Designing an antibody against HigB

Our target is HigB, an endoribonuclease from Proteus vulgaris. The site spans several strands, their neighboring loops and a little helix.

Target sequence: MIKSFKHKGLKLLFEKGVTSGVPAQDVDRINDRLQAIDTATEIGELNRQIYKLHPLKGDREGYWSITVRANWRITFQFINGDAYILNYEDYH

Starting antibody Fv: VH: EVQLVQSGAEVKKPGASVKVSCKASGYNFTSHAIHWVRQAPGQGLEWIGGIVPLFEYAIYRRKFQGRVTMTADTSTSTVYMELSSLRSEDTAVYYCARLSSKTGDYWGQGTLVTVSS VL: DVQVTQSPSSLSASVGDRVTITCRSSQSDDDISLEDLLSWYLHKPGKAPQLLIYEASNRASGVPDRFSGSGSGTDFTLTISSLQPEDFATYYCMQYLAQRLTFGQGTKVEIK

Predicted starting complex, target first:
């Protein structure tokens, strides 16, 4: 289950269906990925080719990343079947 | 049934390395972290590090960074913890564990590593 | 690194006593409720640690009602309402954060 968010737009979309906090073009892809994260009981369930699941390194050690579009990603910690600190961010 | 079975006791000299195995069964091996925890005589529990077999994603306690390596072999569903440059204070029982509070914790039986001259 | 401090380090008690053990994490995270990631363990010599409490207040399967956990922020408490003979052991809190585990130093509960 998703337990916490860093990104307010993701939180509003997930909890209330409010879309104004994320790019309109990304809403459907973000909802798909949020549902997958919320229902996953183990990290391997998120290892889908379109998601490009991978762990982050360096100062982001302990975080996972899945791709939404281009360089835009949802990042999170995944602990005991729960997801924490969900963020929506652009990587360059 | 989830089971974690560890390799047997080891006796090592200072400066050597030890490699302890943890064979997992009864669950999806690649998708769950395996953690290594030790207890030296008269001491508390100490986390060494953990590995997610998917991508061999390992994170080590800073104290052990540079001395510990954790690997996974998906074909045998086995994780390994190798500790190098052993000292007498590394004498401990080493546990592997799958810590999944909602579905239960599973611990290996422990492996005694003795470091003595 | 996160530090986790338990108090007391040891105590002597009798069967039937109420026991309280405290745990304080050095880490505060505005984006995570630390109670979601705090556990209590019981450990006896020669046995693997046993999970008692997860998510600060939830009893693990098969754990008797006399064990309860509470707390929020960085301060957490394990309470044993009426000690039984099998409860003499060492107790640890454990903080799980950023894929890292930190155990408290332990609290040894001994027979008075």
């Amino acid at each position: 289950m998703i337990k916490s968010f860093k990104h307010k737009g993701l939180k509003l979309l997930f909890e209330k269906g409010v879309t104004s906090g994320v790019p309109a073009q990304d809403v459907d892809r973000i909802n798909d990925r949020l549902q997958a994260i919320d229902t996953a009981t183990e990290i391997g369930e998120l290892n889908r080719q379109i998601y490009k699941l991978h762990p982050l390194k360096g100062d982001r050690e302990g975080y996972w990343s899945i791709t939404v579009r281009a360089n835009w990603r949802i990042t999170f910690q995944f602990i005991n079947g729960d997801a924490y600190i969900l963020n929506y961010e652009d990587y360059h | 049934e989830v089971q974690l079975v560890q390799s047997g006791a080891e006796v090592k000299k200072p400066g050597a390395s030890v490699k302890v195995s943890c064979k997992a069964s009864g669950y999806n091996f690649t998708s769950h972290a395996i953690h290594w925890v030790r207890q030296a005589p008269g001491q508390g529990l100490e986390w060494i590090g953990g590995i997610v077999p998917l991508f061999e994603y390992a994170i080590y306690r800073r104290k052990f960074q540079g001395r510990v390596t954790m690997t996974a072999d998906t074909s045998t569903s086995t994780v390994y913890m190798e500790l190098s440059s052993l000292r007498s204070e590394d004498t401990a029982v080493y546990y592997c564990a799958r810590l999944s509070s909602k579905t239960g914790d599973y611990w290996g039986q422990g492996t005694l590593v003795t470091v003595s001259s | 690194d996160v530090q986790v401090t338990q108090s007391p380090s040891s105590l002597s008690a009798s069967v039937g006593d109420r026991v309280t053990i405290t745990c304080r994490s050095s880490q505060s995270d505005d984006d995570i409720s630390l109670e979601d990631l705090l556990s209590w363990y019981l450990h006896k010599p020669g046995k693997a640690p046993q999970l008692l409490i997860y998510e600060a207040s939830n009893r693990a399967s098969g754990v008797p009602d006399r064990f309860s956990g509470s707390g929020s922020g960085t301060d957490f408490t394990l309470t044993i309402s009426s000690l039984q003979p099998e409860d003499f052991a060492t107790y640890y809190c454990m903080q799980y954060l950023a894929q890292r585990l930190t155990f408290g130093q332990g609290t040894k509960v001994e027979i008075k």

We number each chain sequentially, without an antibody numbering scheme. Initially, the heavy chain covers target P55 and W64 and reaches the acidic E42 and D82, while the light chain covers target I79, Y84 and I85. Every structure and binding outcome here is a computer prediction, not a measurement.

1. We begin with heavy-chain S31G and S100H. S31 touches target E42 and hydrogen-bonds to the G44 backbone; S100 grazes target N80. Introduced into the starting design, the pair produces a predicted gain in binding, and we keep it. Glycine gives up the serine's hydrogen bond, while histidine rests against N80. That packing may outweigh the loss, though neither mutation is tested alone.

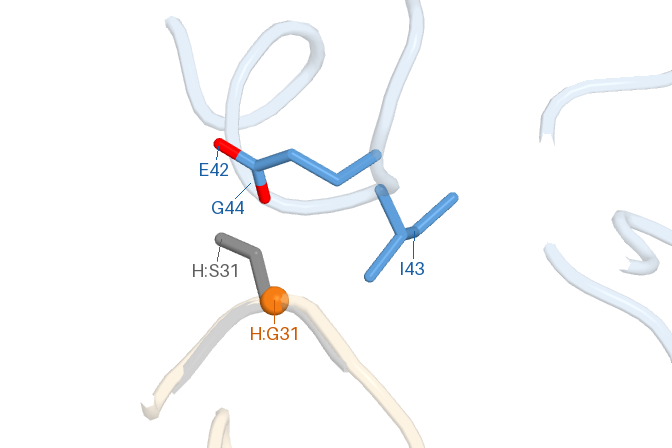
Heavy-chain S31G beside target E42, I43 and G44, with the old side chain gray, the new orange and the target blue. The close-ups each come from a single predicted structure, whose polar contacts are dashed; the discussion ignores those that don't recur across predictions.

2. Next come heavy-chain L99Q and K102R with light-chain L97G. L99 brushes target N80, K102 forms a salt bridge with target D82, and L97 skims target Q77 and I79. The predicted effect is strongly unfavorable for binding. No reliable pose emerges, so contacts cannot tell us why.

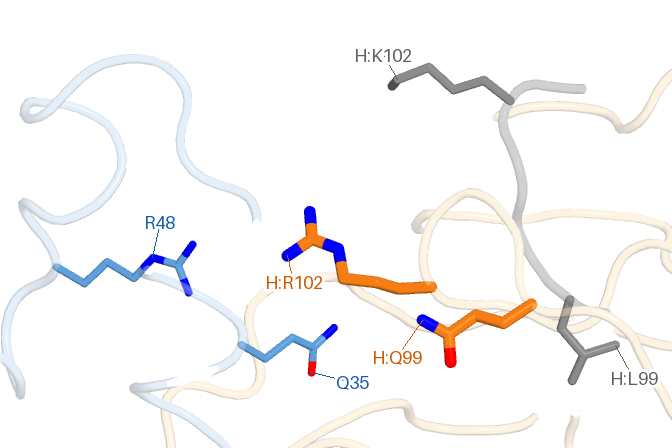
Heavy-chain K102R and L99Q, overlaid on the old binder, with target Q35 and R48.

3. Now heavy-chain L99Q and K102R join heavy-chain H100Y, changing residues that face target N80 and D82. With these mutations, the modelled interaction is severely undermined. The pose is uncertain even with light-chain L97 intact, so suspicion falls on the two repeated mutations.

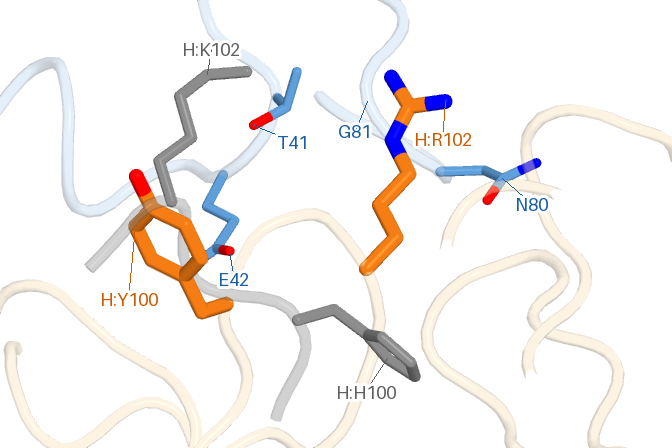
Overlay of heavy-chain K102R and H100Y with target T41, E42, N80 and G81.

4. Consider heavy-chain H100Y and K102H with light-chain I32N. The old residues meet target N80, D82, and the Y84 and I85 pair, respectively. Computationally, this variant binds comparably to the best design so far, which we retain. Y100 lies against N80, H102 trades the salt bridge for a hydrogen bond to N80's backbone, and N32 loses steady contact. Light-chain L34 now reaches target I79 and Y84, perhaps compensating.

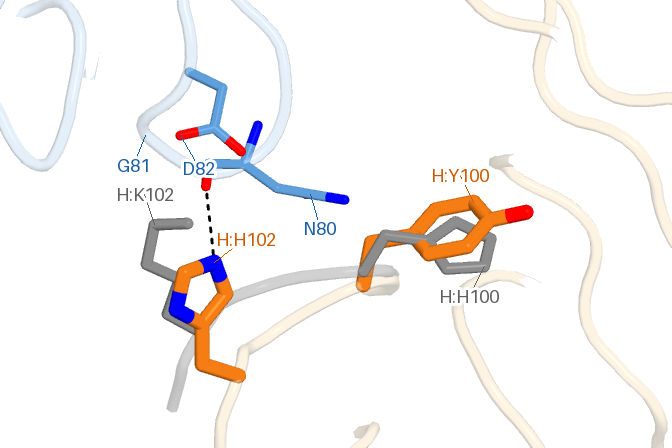
Heavy-chain K102H and H100Y with target N80, G81 and D82.

5. Take heavy-chain Y57R and light-chain R100E. Y57 lies against target P55 and W64 and hydrogen-bonds to the L56 and G62 backbones; R100 pairs with target E61. The prediction is a large regression from the best design so far, with no dependable pose. Losing an aromatic anchor and placing acid against acid are both plausible causes.

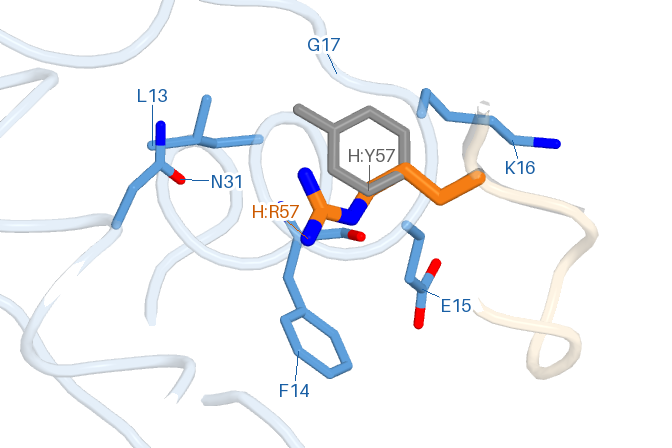
Overlay of heavy-chain Y57R with target L13 through G17 and N31.

6. We try heavy-chain L99P and S101K with light-chain D31Y. L99 and S101 graze target N80; D31 touches target I85 and hydrogen-bonds through its backbone to target S4. Together they produce no net change in predicted binding and are set aside. Y31 adds packing against target K6. K101 pairs with target D82 but approaches the positive target K3, so attraction and repulsion may cancel.

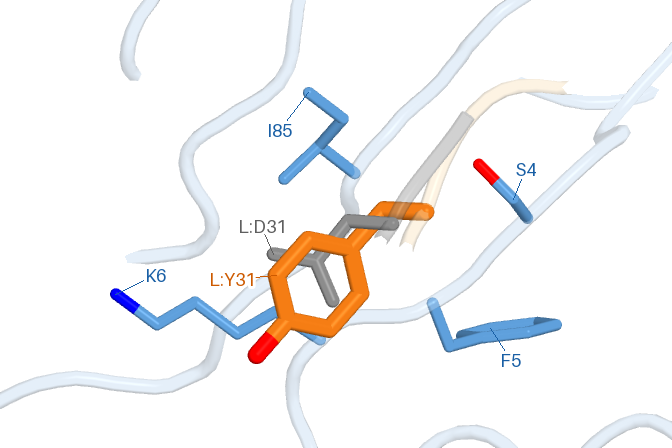
Light-chain D31Y with target S4, F5, K6 and I85.

7. Here we have heavy-chain H100S, S101K and D105N. H100 rests against target N80, S101 brushes it, and D105 has no stable contact. The computed effect is unfavorable for binding. S100 hardly reaches N80, and K101 gains a salt bridge to target D82 while heavy-chain K102 loses its own. We seem to have merely moved a bridge while sacrificing the ring's packing.

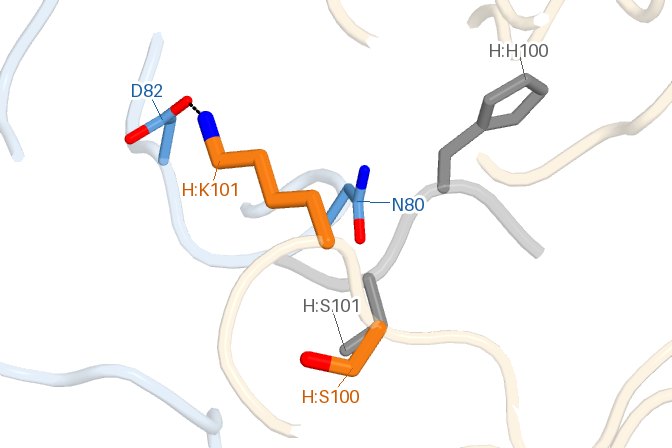
Heavy-chain S101K and H100S with target N80 and D82.

8. Now come heavy-chain G31L, I59Y and H100N. The old residues respectively skim target E42 through G44, touch E61 and touch N80. Owing to these mutations, the predicted interaction is greatly weakened. L31 meets target G44, Y59 adds target G62, and N100 turns to target T41 and E42. However, heavy-chain V52 leaves target W64, and heavy-chain Y57 loses its G62 hydrogen bond, suggesting that the new contacts disturb a better fit.

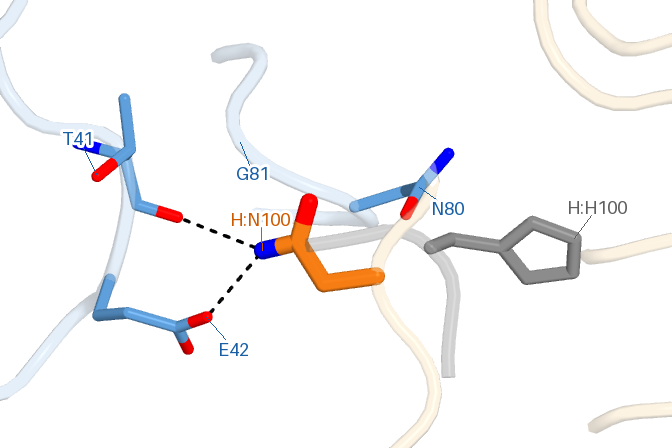
Overlay of heavy-chain H100N with target T41, E42, N80 and G81.

9. We combine heavy-chain L99Q with light-chain D31Y and A98S. L99 grazes target N80, D31 meets target S4 and I85, and A98's backbone hydrogen-bonds to target Q77. Computationally, this variant binds slightly more favorably than the best design so far, and replaces it. Q99 settles against N80, Y31 adds target F5 and K6, and S98 only brushes Q77. An amide facing an amide, and a broader ring surface, may both help.

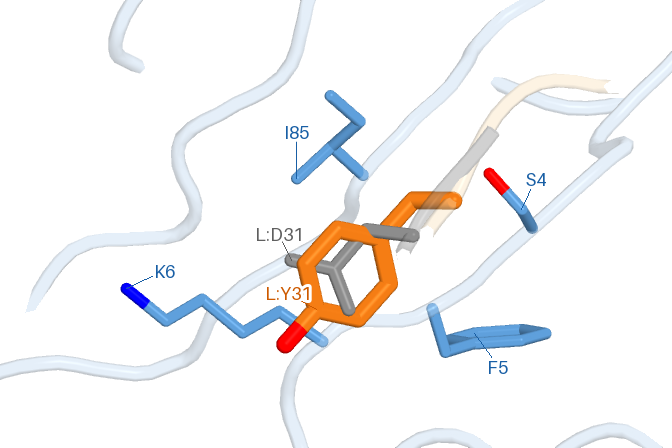
Light-chain D31Y with target S4, F5, K6 and I85.

10. Next are heavy-chain H32F and K102R with light-chain L97G. H32 touches target E42, K102 pairs with target D82, and L97 has no lasting contact. We get a steep predicted regression and no trustworthy pose. Arginine preserves lysine's charge, but its broad tip may fit poorly between target D82 and K3.

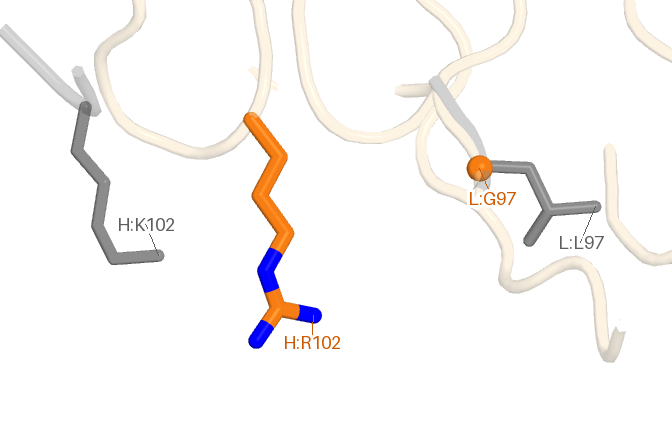
Overlay of heavy-chain K102R and light-chain L97G, with no target residue drawn.

11. Consider heavy-chain F55Q with light-chain S98T. F55 nestles among target L53, H54, P55 and W64, while S98 skims target Q77. Introduced into the best design so far, these produce a large loss in predicted binding. The pose is unresolved. Polar glutamine probably cannot replace a ring on this largely hydrophobic patch, though threonine may contribute.

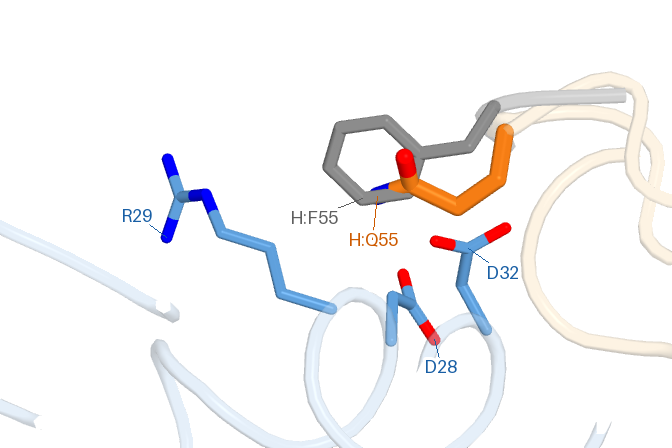
Overlay of heavy-chain F55Q with target D28, R29 and D32.

12. We pair heavy-chain K102R with light-chain Y31Q. K102 bridges to target D82, and Y31 meets target S4, F5, K6 and I85. The expected effect on binding is highly unfavorable, with no reliable pose. Every variant carrying K102R has fared this way, which implicates arginine without isolating it.

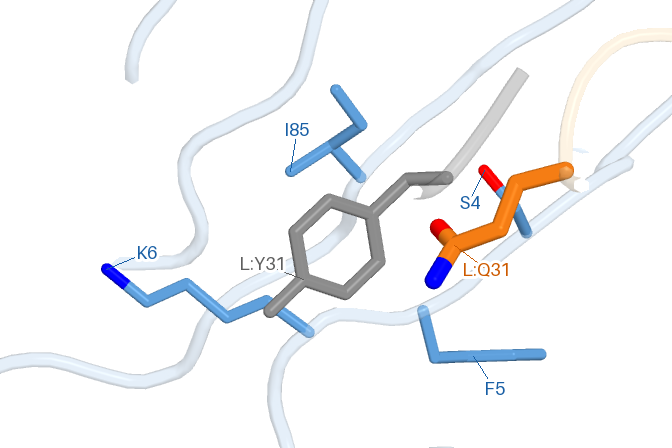
Light-chain Y31Q with target S4, F5, K6 and I85.

13. Take heavy-chain L54Y and light-chain I32V. L54 touches target N47, and I32 touches target Y84 and I85. Because of this pair, the modelled interaction is badly undermined, and the pose is uncertain. Since light-chain position 32 accepts asparagine in trial 4, crowding by tyrosine seems the likelier cause.

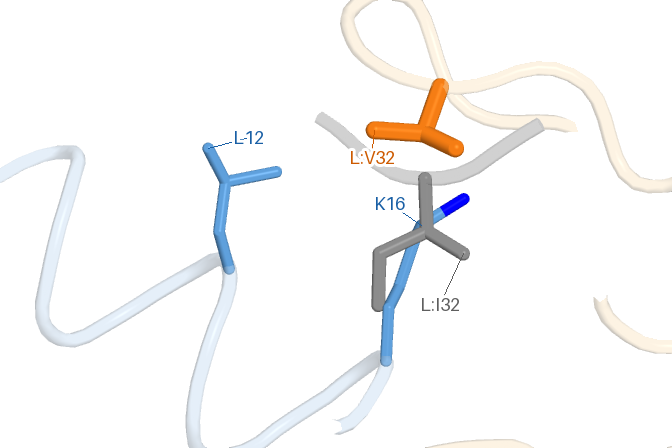
Overlay of light-chain I32V with target L12 and K16.

14. Now we try heavy-chain H32F and S101N with light-chain L97G. Of the old residues, only H32 has a steady partner, target E42. Computationally, this variant binds less favorably than the best design so far. F32 keeps E42, and the other two make glancing contacts, but light-chain Y31 loses target S4 and K6. Glycine's flexibility might unsettle the light-chain loops.

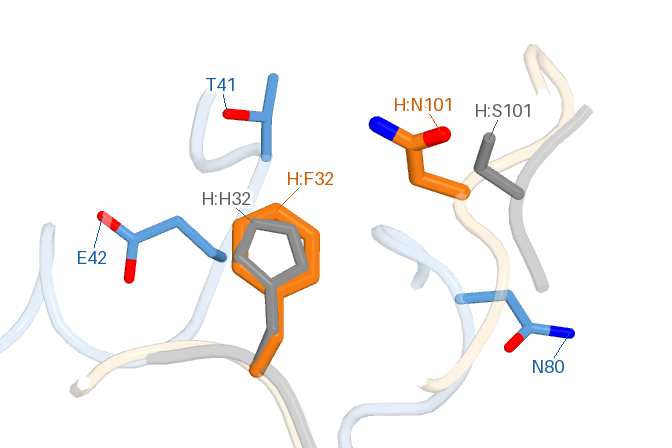
Heavy-chain H32F and S101N with target T41, E42 and N80.

15. Next, heavy-chain S101N joins light-chain D30P and Y96N. Y96 rests against target I79; the others lack stable contacts. The prediction is an improvement on the best design so far, and we carry all three forward. N101 and N96 merely brush the target, and P30 has no steady partner. Elsewhere, light-chain L37 gains target Y84, and light-chain Q99 gains I79. The loops may seat better, but the mutated residues' own contacts do not explain the gain.

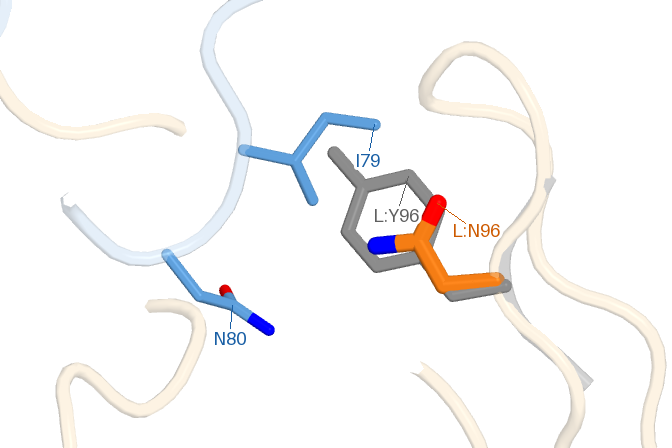
Light-chain Y96N with target I79 and N80.

16. Consider heavy-chain G31N and L54K. G31 shares a backbone hydrogen bond with target I43, and L54 touches target N47. Together the mutations produce a large predicted loss in binding, without a dependable pose. A side chain at 31 may obstruct the close backbone approach, or position 54 may disfavor charge.

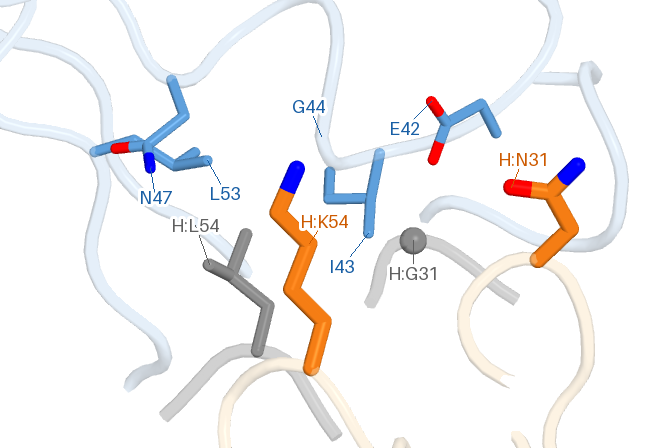
Heavy-chain L54K and G31N with target E42, I43, G44, N47 and L53.

17. We turn to heavy-chain H100W and light-chain N96Q. H100 touches and hydrogen-bonds to target N80; N96 grazes target I79 and N80. The computed effect on binding is neutral, so neither is kept. W100 retains packing without the hydrogen bond, and Q96 reaches I79. Ring packing may matter more here than that bond.

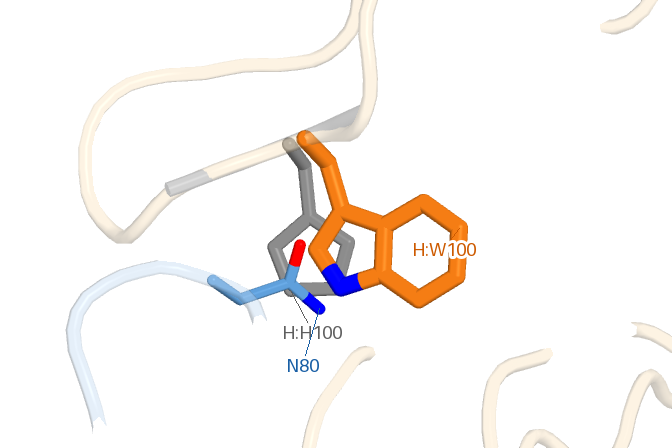
Heavy-chain H100W with target N80.

18. Now come heavy-chain H32Y, H100F and N101S. H32 meets target E42, while H100 holds target N80 and N101 skims it. With these mutations, the predicted interaction is essentially undisturbed, and we keep the existing design. Each replacement retains its partner, again suggesting that different rings can serve at position 100.

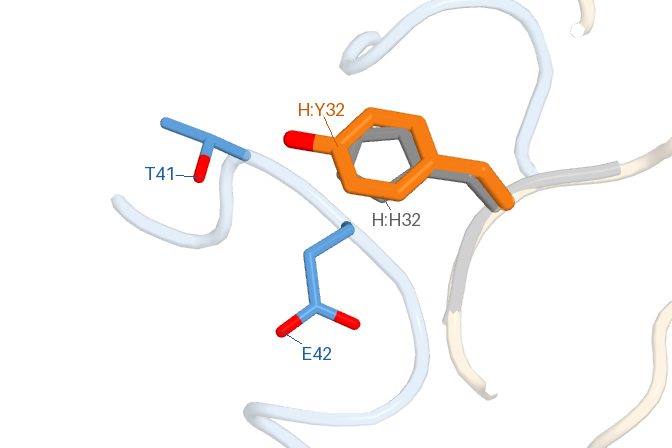
Heavy-chain H32Y with target T41 and E42.

19. Take heavy-chain F55H and light-chain I32L. F55 covers target L53, H54, P55 and W64; I32 covers target Y84 and I85. Computationally, this variant binds far less favorably than the best design so far, and its pose is unresolved. As in trial 11, added polarity at heavy-chain position 55 is the likely, though unisolated, cause.

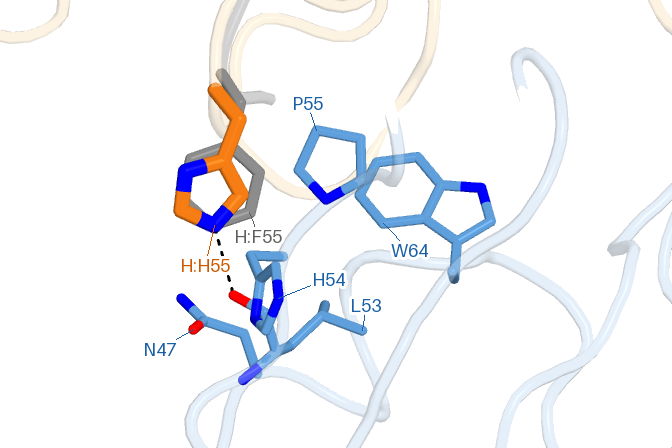
Heavy-chain F55H with target N47, L53, H54, P55 and W64.

The overall best design comes from trial 15, with a confidently modelled interface and far better predicted binding than the start. It carries heavy-chain S31G, L99Q, S100H and S101N, and light-chain D30P, D31Y, Y96N and A98S.

Final sequence: VH: EVQLVQSGAEVKKPGASVKVSCKASGYNFTGHAIHWVRQAPGQGLEWIGGIVPLFEYAIYRRKFQGRVTMTADTSTSTVYMELSSLRSEDTAVYYCARQHNKTGDYWGQGTLVTVSS VL: DVQVTQSPSSLSASVGDRVTITCRSSQSDPYISLEDLLSWYLHKPGKAPQLLIYEASNRASGVPDRFSGSGSGTDFTLTISSLQPEDFATYYCMQNLSQRLTFGQGTKVEIK

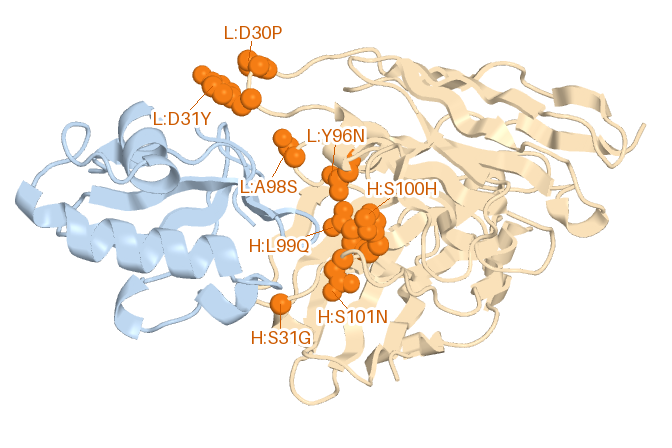
The final complex, with the target pale blue, the binder pale orange and side chains that differ from the start as orange spheres.

So what does HigB want? Remembering that mutations always came in groups, we see the predictions favor a hydrophobic ring at heavy-chain 55 and tyrosine at heavy-chain 57, against target P55 and W64. They favor a ring at heavy-chain 100 beside target N80, glycine at heavy-chain 31 near the helix, and leucine at heavy-chain 54. Heavy-chain K102 and light-chain R100 complement target D82 and E61, although the D82 bridge appears replaceable. Light-chain Y31, I32 and L37 supply nonpolar surface across target I79, Y84 and I85.

The predictions argue against variants with arginine at heavy-chain 57 or 102, polar replacements at heavy-chain 55, larger residues at heavy-chain 31 or 54, glycine at light-chain 97, or an acid facing target E61. Above all, they favor adding packing around the aromatic anchors while leaving those anchors in place.